User: The target is a J domain-containing protein from Emiliania huxleyi: MSDHYDTLGVPRGATTSEIKRAYRALALRWHPDKNPGDREAAEAKFVAISAAAEVLCDDQKRAAYDRGGS

The starting design is a 92-residue minibinder: MEEEIEELKRIAEILDIILEVLLKIYAKLEAIKDLLKEMIKAGVSKEAEELLKKVEPINRKVKSIYIRAMIAMEEVDEELEEAEEEEEEEEQ

Computed backbone of the complex, before any changes:
């Protein structure tokens, strides 16, 4: 399983604000409309970025993730 | 000037809440879509095929709104940063 921090390109000590800015920038870069050469790969990245953000931007989910490594 | 900064902060707070909700909805829709596709691949349910036909357009609309909200938030964050920098420079 991928490390959510690596997926968003942020250190484990990043603030929630830094995480939010990072995921938005990556999501906007990788949405399928801006990546016509390989829409399927871009879609997979967009989904992975969004999934990482959903965990790391929620304090309870982030704390559980940090404890469990998943 | 101060009124504009306060309005931008209020807008950013609203957008932050909207983005949090949209992210959760999008993540759930993607999970539902993946589950339905696995059910269809396993040959389990005709109803799963019908549900997928309904979920996919909803997922596309939510993703579009989510992307537009992210763009709006980046614009507001940039405007706030510029306004706060100008205020700090004027105070020196």
């Amino acid at each position: 399983m991928s490390d959510h921090y690596d997926t968003l390109g942020v250190p484990r000590g990043a603030t929630t604000s830094e995480i939010k800015r990072a995921y938005r920038a990556l999501a906007l870069r990788w949405h399928p409309d801006k990546n016509p050469g390989d829409r399927e790969a871009a879609e997979a990245k967009f989904v992975a970025i969004s999934a990482a953000a959903e965990v790391l931007c929620d304090d309870q989910k982030r704390a559980a993730y940090d404890r469990g490594g998943s | 000037m101060e009124e504009e900064i306060e309005e931008l902060k209020r807008i950013a707070e609203i957008l932050d809440i909207i983005l949090e909700v949209l992210l959760k909805i999008y993540a759930k829709l993607e999970a539902i879509k993946d589950l339905l596709k696995e059910m269809i691949k396993a040959g389990v349910s005709k109803e799963a095929e019908e549900l997928l036909k309904k979920v996919e357009p909803i997922n596309r609309k939510v993703k579009s709104i989510y992307i537009r909200a992210m763009i709006a938030m980046e614009e507001v964050d940039e405007e706030l940063e510029e306004a706060e920098e100008e205020e700090e420079e004027e105070e020196q």

How does it sit on the target?

Model: Two binder helices lie against a mostly helical surface. On helix 1, L23, Y26 and A27 cover target F46, S50, A53 and E54. On helix 2, Y66, I67 and M70 gather around target F46, while E74, D77 and E81 form salt bridges with a basic patch, target R21 and R24. All structures and binding changes here are computational predictions, not measurements.

User: What does Y66L do?

Model: It is predicted to improve binding and becomes the template, the design on which further replacements are made. Y66 rests against target Y23 and F46 and hydrogen-bonds to S50, whereas leucine only grazes the two rings. Binder E30 moves away from the like-charged target E43, and binder E81 loses its salt bridge. Relief of crowding or repulsion may outweigh the lost contacts.

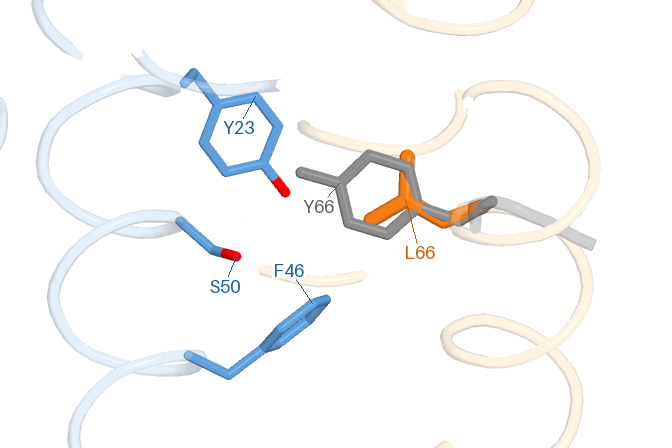
Y66L is shown with the old side chain gray, the new one orange, and target Y23, F46 and S50 blue. The close-ups each come from a single predicted structure, whose polar contacts are dashed; a bond that most other predictions lack is treated as absent in the text.

User: What about L23R on helix 1?

Model: This variant is expected to be a weaker binder, so the template stays. Arginine keeps target Y23 and reaches C57, but gives up leucine's packing on S50, A53 and E54. It also approaches the positive target K20, while binder E30 again nears target E43. Lost packing and repulsion probably both contribute here.

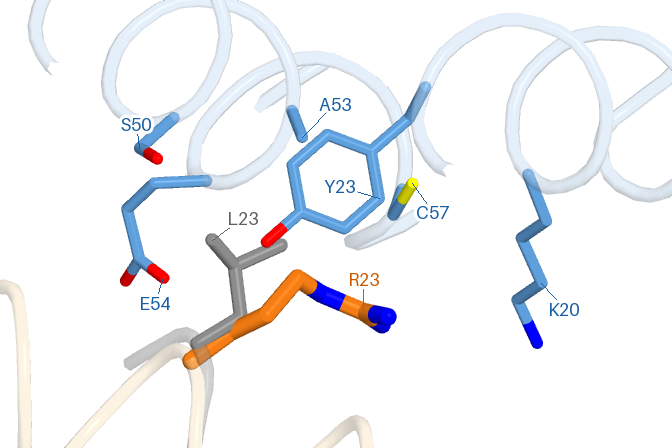
L23R is shown with target K20, Y23, S50, A53, E54 and C57.

User: And K24R/A27L/M70I?

Model: Together they are expected to enhance affinity, and all enter the template. Binder R24 keeps the salt bridge to target D58, though near the positive K61. L27 spreads over target S50, A51 and E54, where alanine reaches only E54. I70 retains methionine's contacts with target Y23, R24 and L28 but drops A27 and F46. Fuller packing at 27 may help, but no replacement can be credited alone.

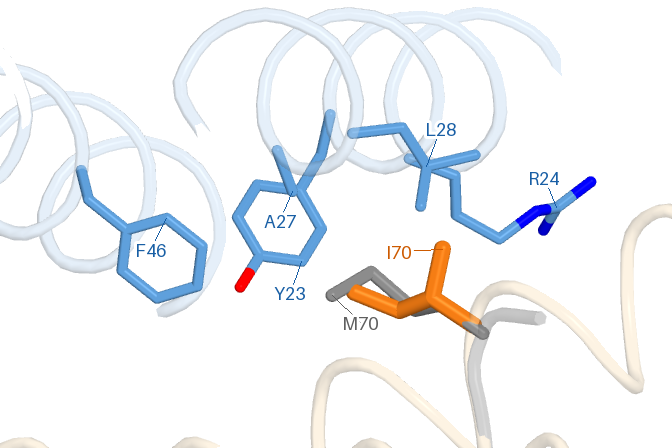
M70I appears beside target Y23, R24, A27, L28 and F46.

User: How does I71L fare?

Model: Predicted binding is about the same, so I71 stays. Either side chain on helix 2 gives target L28 a similar hydrophobic partner.

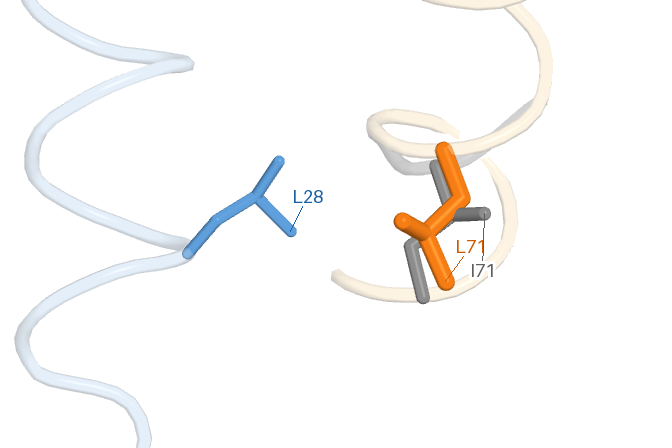
I71L is shown next to target L28.

User: What happens with Y26W/I67L/I70Q?

Model: This variant is predicted to impair binding severely and is dropped. W26 keeps tyrosine's contacts with target F46, V47 and S50. L67 trades target F46 for K34, and Q70 leaves target Y23, R24 and L28 for A27. Binder L23 also loses target A53 and E54. A polar glutamine may suit the hydrophobic patch poorly, though the three effects cannot be separated.

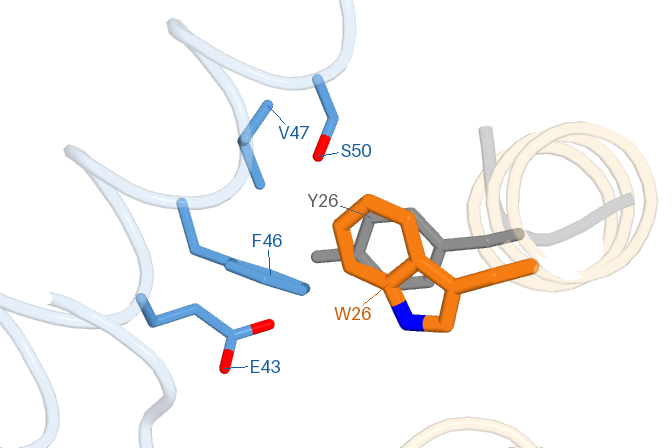
Y26W is drawn with target E43, F46, V47 and S50.

User: And Y26M/L27I/I67V?

Model: Affinity is expected to hold steady, and the template is kept. M26 only brushes target F46 and S50, where tyrosine packs closely. I27 and V67 preserve their predecessors' contacts, suggesting some freedom among aliphatic side chains.

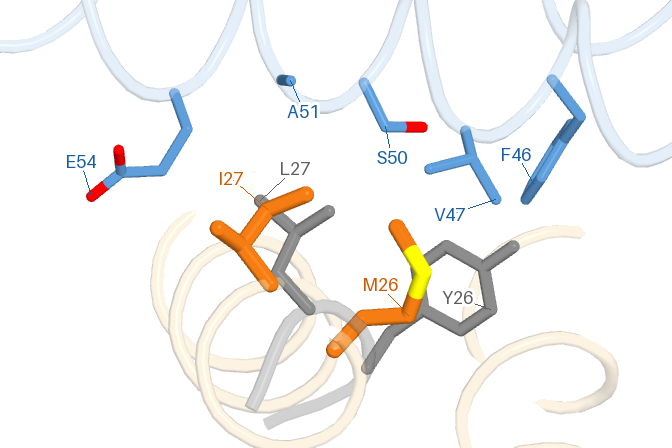
L27I and Y26M appear with target F46, V47, S50, A51 and E54.

User: What does I70L do?

Model: It is expected to reduce affinity, so I70 remains. Leucine touches the same target Y23, R24 and L28, but binder E74 loses its salt bridge to target R24. Moving the side chain's branch point may disturb how that arginine sits.

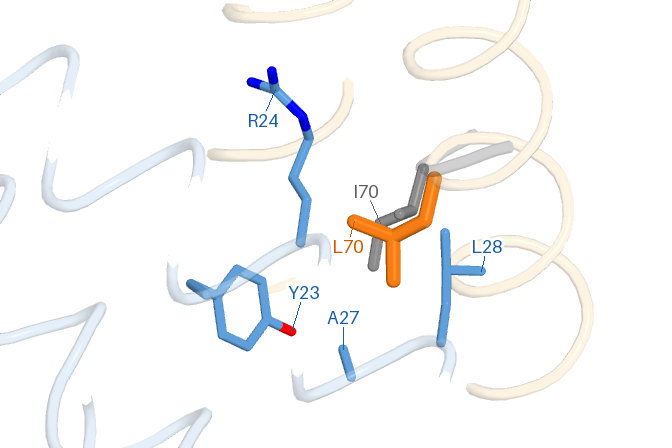
I70L is shown among target Y23, R24, A27 and L28.

User: What about L23R on the current template?

Model: Here it is predicted to improve binding, and it is carried forward. Arginine preserves leucine's packing on target Y23, S50 and A53 and turns the E54 contact into a salt bridge. Binder L19 also gains contact with target Y23 and R24. The two L23R variants differ only by K24R/A27L/M70I, so those replacements apparently let arginine use both its hydrocarbon stem and its charged tip.

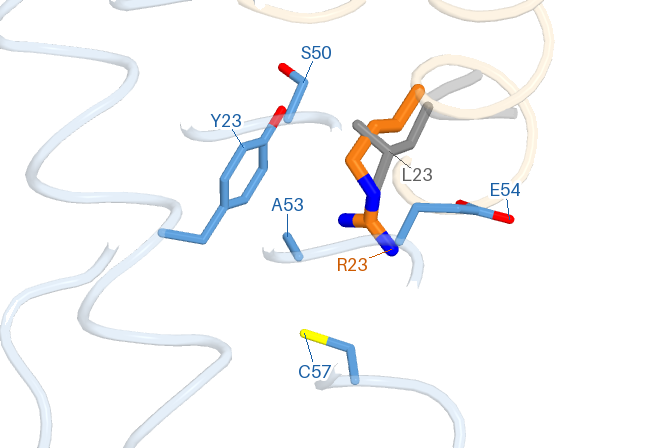
L23R is drawn with target Y23, S50, A53, E54 and C57.

User: How does I70V compare?

Model: It is expected to be an equivalent binder and is not adopted. Valine loses target Y23 but holds R24 and L28. Like isoleucine, it branches at the beta carbon, which may explain why it is tolerated better than leucine.

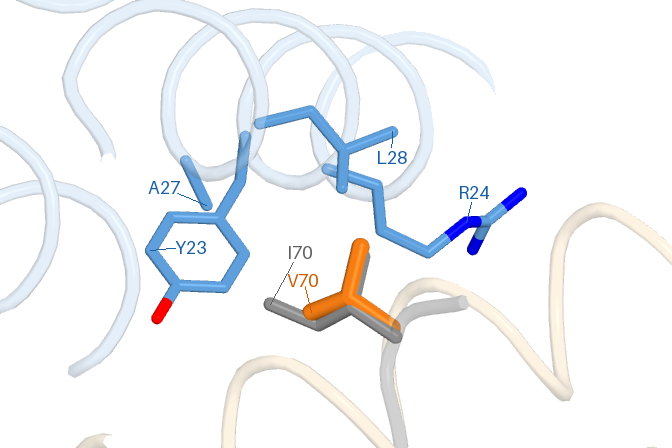
I70V appears with target Y23, R24, A27 and L28.

User: And E56D/I71K/E74D, all on helix 2?

Model: Little change in binding is predicted, so the template stands. Position 56 has no stable target contact either way. K71 still leans on target L28, presumably through its aliphatic stem, and D74 keeps the salt bridge to target R24. Binder I67 adds contacts with target A27 and L28.

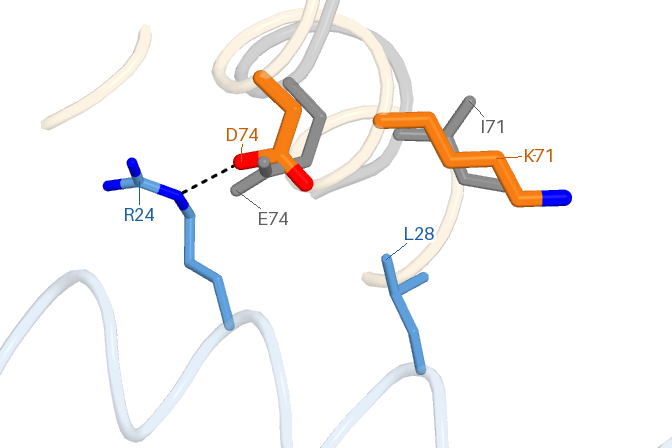
E74D and I71K are shown with target R24 and L28.

User: What comes of M1L/G43Y/I67M?

Model: Expected affinity is similar, and none is kept. Binder positions 1 and 43 lie in loops without lasting target contact. M67 adds target A27 and L28 to isoleucine's H31 and F46, but the wider contact brings no evident benefit.

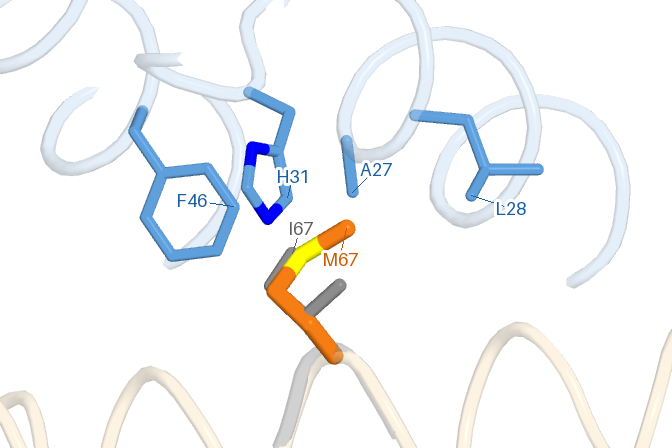
I67M is drawn beside target A27, L28, H31 and F46.

User: What about D77V?

Model: Binding is predicted to stay level, and D77 remains. Valine gives up the salt bridge to target R24 and only skims R21 and R24. That bridge seems dispensable, perhaps because binder E74 pairs with the same arginine.

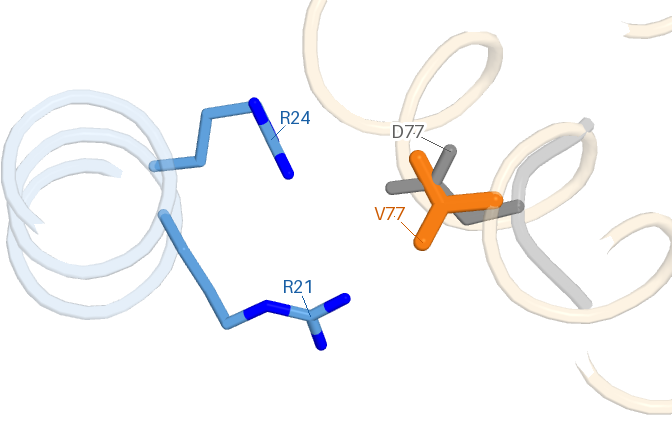
D77V is shown with target R21 and R24.

User: And E30S on helix 1?

Model: No real shift in affinity is expected, so E30 stays. The shorter serine loses most of the contact with target V47, while binder K33 gains a salt bridge to target E43, possibly compensating.

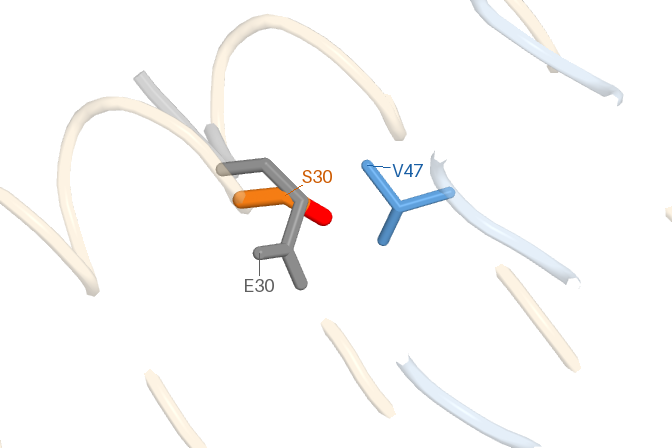
E30S appears next to target V47.

User: Does E79K change anything?

Model: It is predicted to leave binding much as it is, and is not kept. Neither residue at this helix 2 position engages the target steadily, although binder E30 ends up near the like-charged target E43.

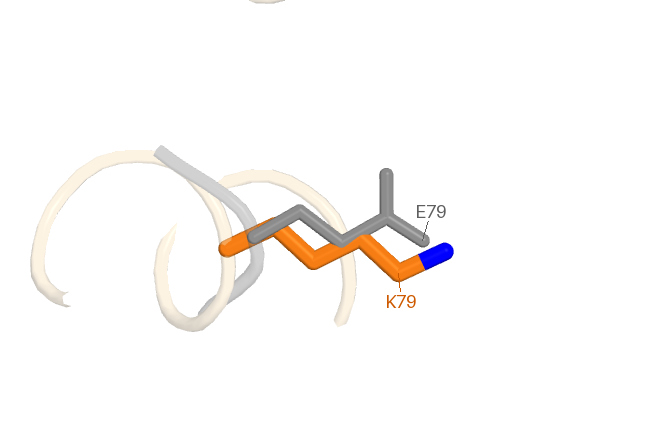
E79K is shown with no target residue close enough to draw.

User: What does E74D do alone?

Model: The variant is expected to bind comparably, so E74 stays. Aspartate, though shorter, still bridges to target R24, and binder I67 again picks up target A27 and L28.

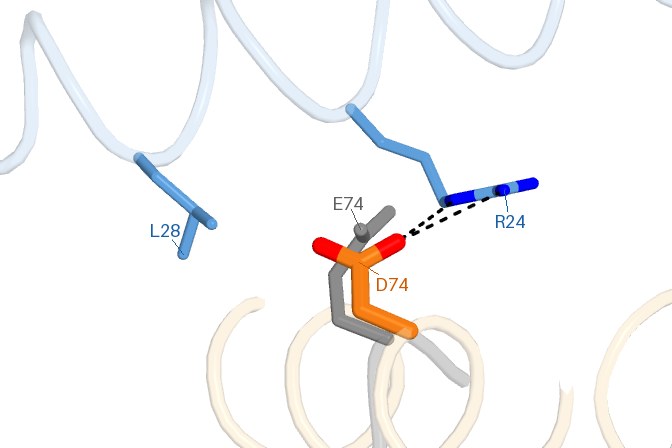
E74D is drawn with target R24 and L28.

User: And E74M?

Model: That replacement is predicted to impair binding and is set aside. Methionine settles against target L28, as does binder I67, but the salt bridge to target R24 disappears. Extra hydrophobic contact apparently cannot make up for the charge pair.

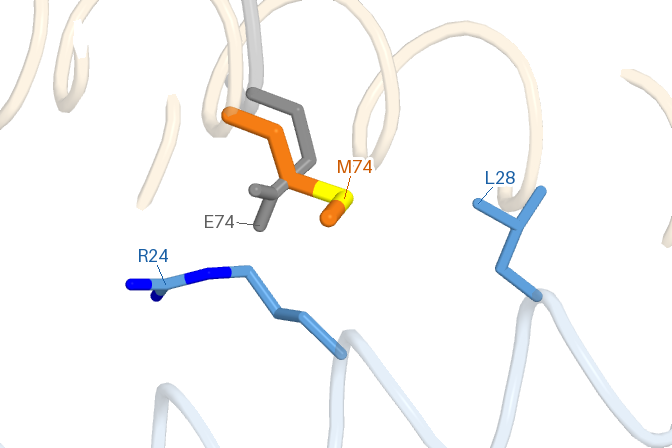
E74M is drawn with target R24 and L28.

User: How about E74L?

Model: A far weaker binder is expected, so the template keeps E74. The salt bridge is lost and the binder adopts a different pose, with leucine against target Y23, A27 and F46. Taken together, the variants at 74 suggest that an acid there helps anchor helix 2.

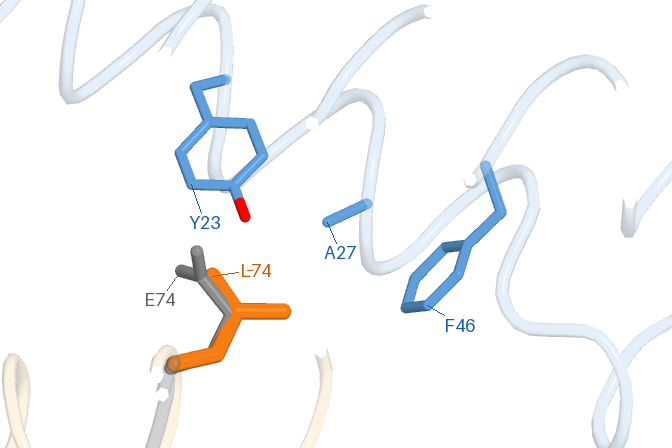
E74L is shown with target Y23, A27 and F46, with the old binder superimposed on the new pose.

User: What does K63L do?

Model: Predicted affinity hardly moves, and K63 is retained. Both side chains reach from helix 2 to target P32 and F46, suggesting that lysine serves mainly as a packing surface here. Binder Y26 loses target S50 without apparent cost.

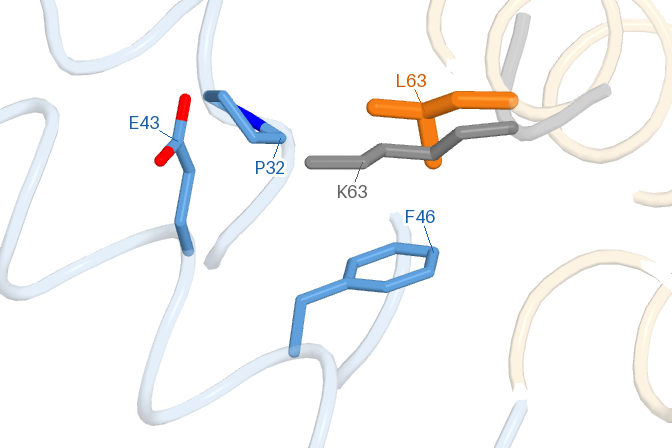
K63L appears with target P32, E43 and F46.

User: And L15I?

Model: It is expected to make little difference to binding, so the template is unchanged. Neither residue at this helix 1 position has a persistent target contact, though binder R24 gains packing against target E54.

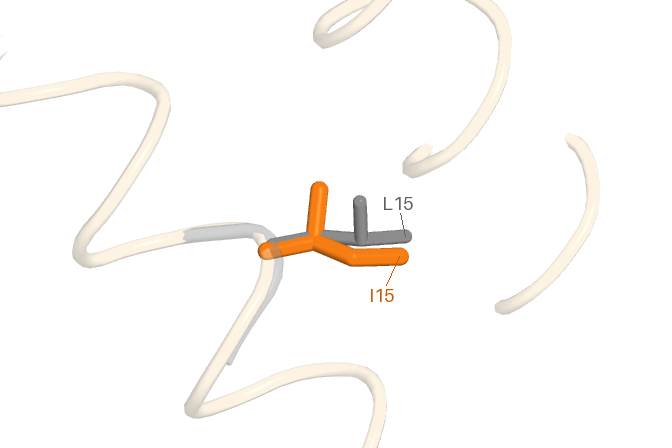
L15I is shown without target residues, none being near enough to draw.

User: Which design comes out best overall?

Model: The template carrying L23R/K24R/A27L/Y66L/M70I is expected to be a far stronger binder than the start, and its interface is predicted with confidence. Its sequence is: MEEEIEELKRIAEILDIILEVLRRIYLKLEAIKDLLKEMIKAGVSKEAEELLKKVEPINRKVKSILIRAIIAMEEVDEELEEAEEEEEEEEQ

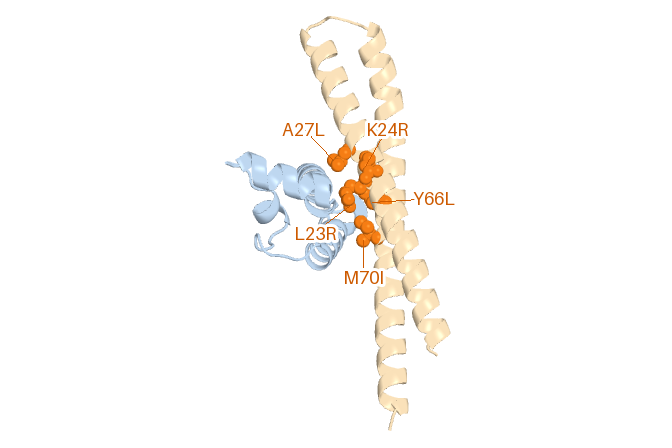
The whole final complex shows the target in pale blue and the binder in pale orange, with side chains that differ from the start as orange spheres.

User: So what does this target want from a binder?

Model: The predictions favor a hydrophobic center flanked by complementary charges. On helix 2, that means leucine over tyrosine at 66 beside target F46, a nonpolar residue at 67, isoleucine or valine at 70 against target R24 and L28, and glutamate or aspartate at 74 to pair with target R24.

On helix 1, Y26 covers target F46, V47 and S50, and leucine or isoleucine at 27 covers target S50, A51 and E54, though replacements at these two positions appear only in combinations. Binder D16 and E20 pair with target K20, and binder R23 and R24 with target E54. Binder positions 30, 63, 71 and 77 appear more forgiving.

The predictions argue against hydrophobic replacements at 74, leucine at 70 and the Y26W/I67L/I70Q combination. They favor arginine at 23 when its surroundings let it reach target E54, and disfavor it when it lies near target K20.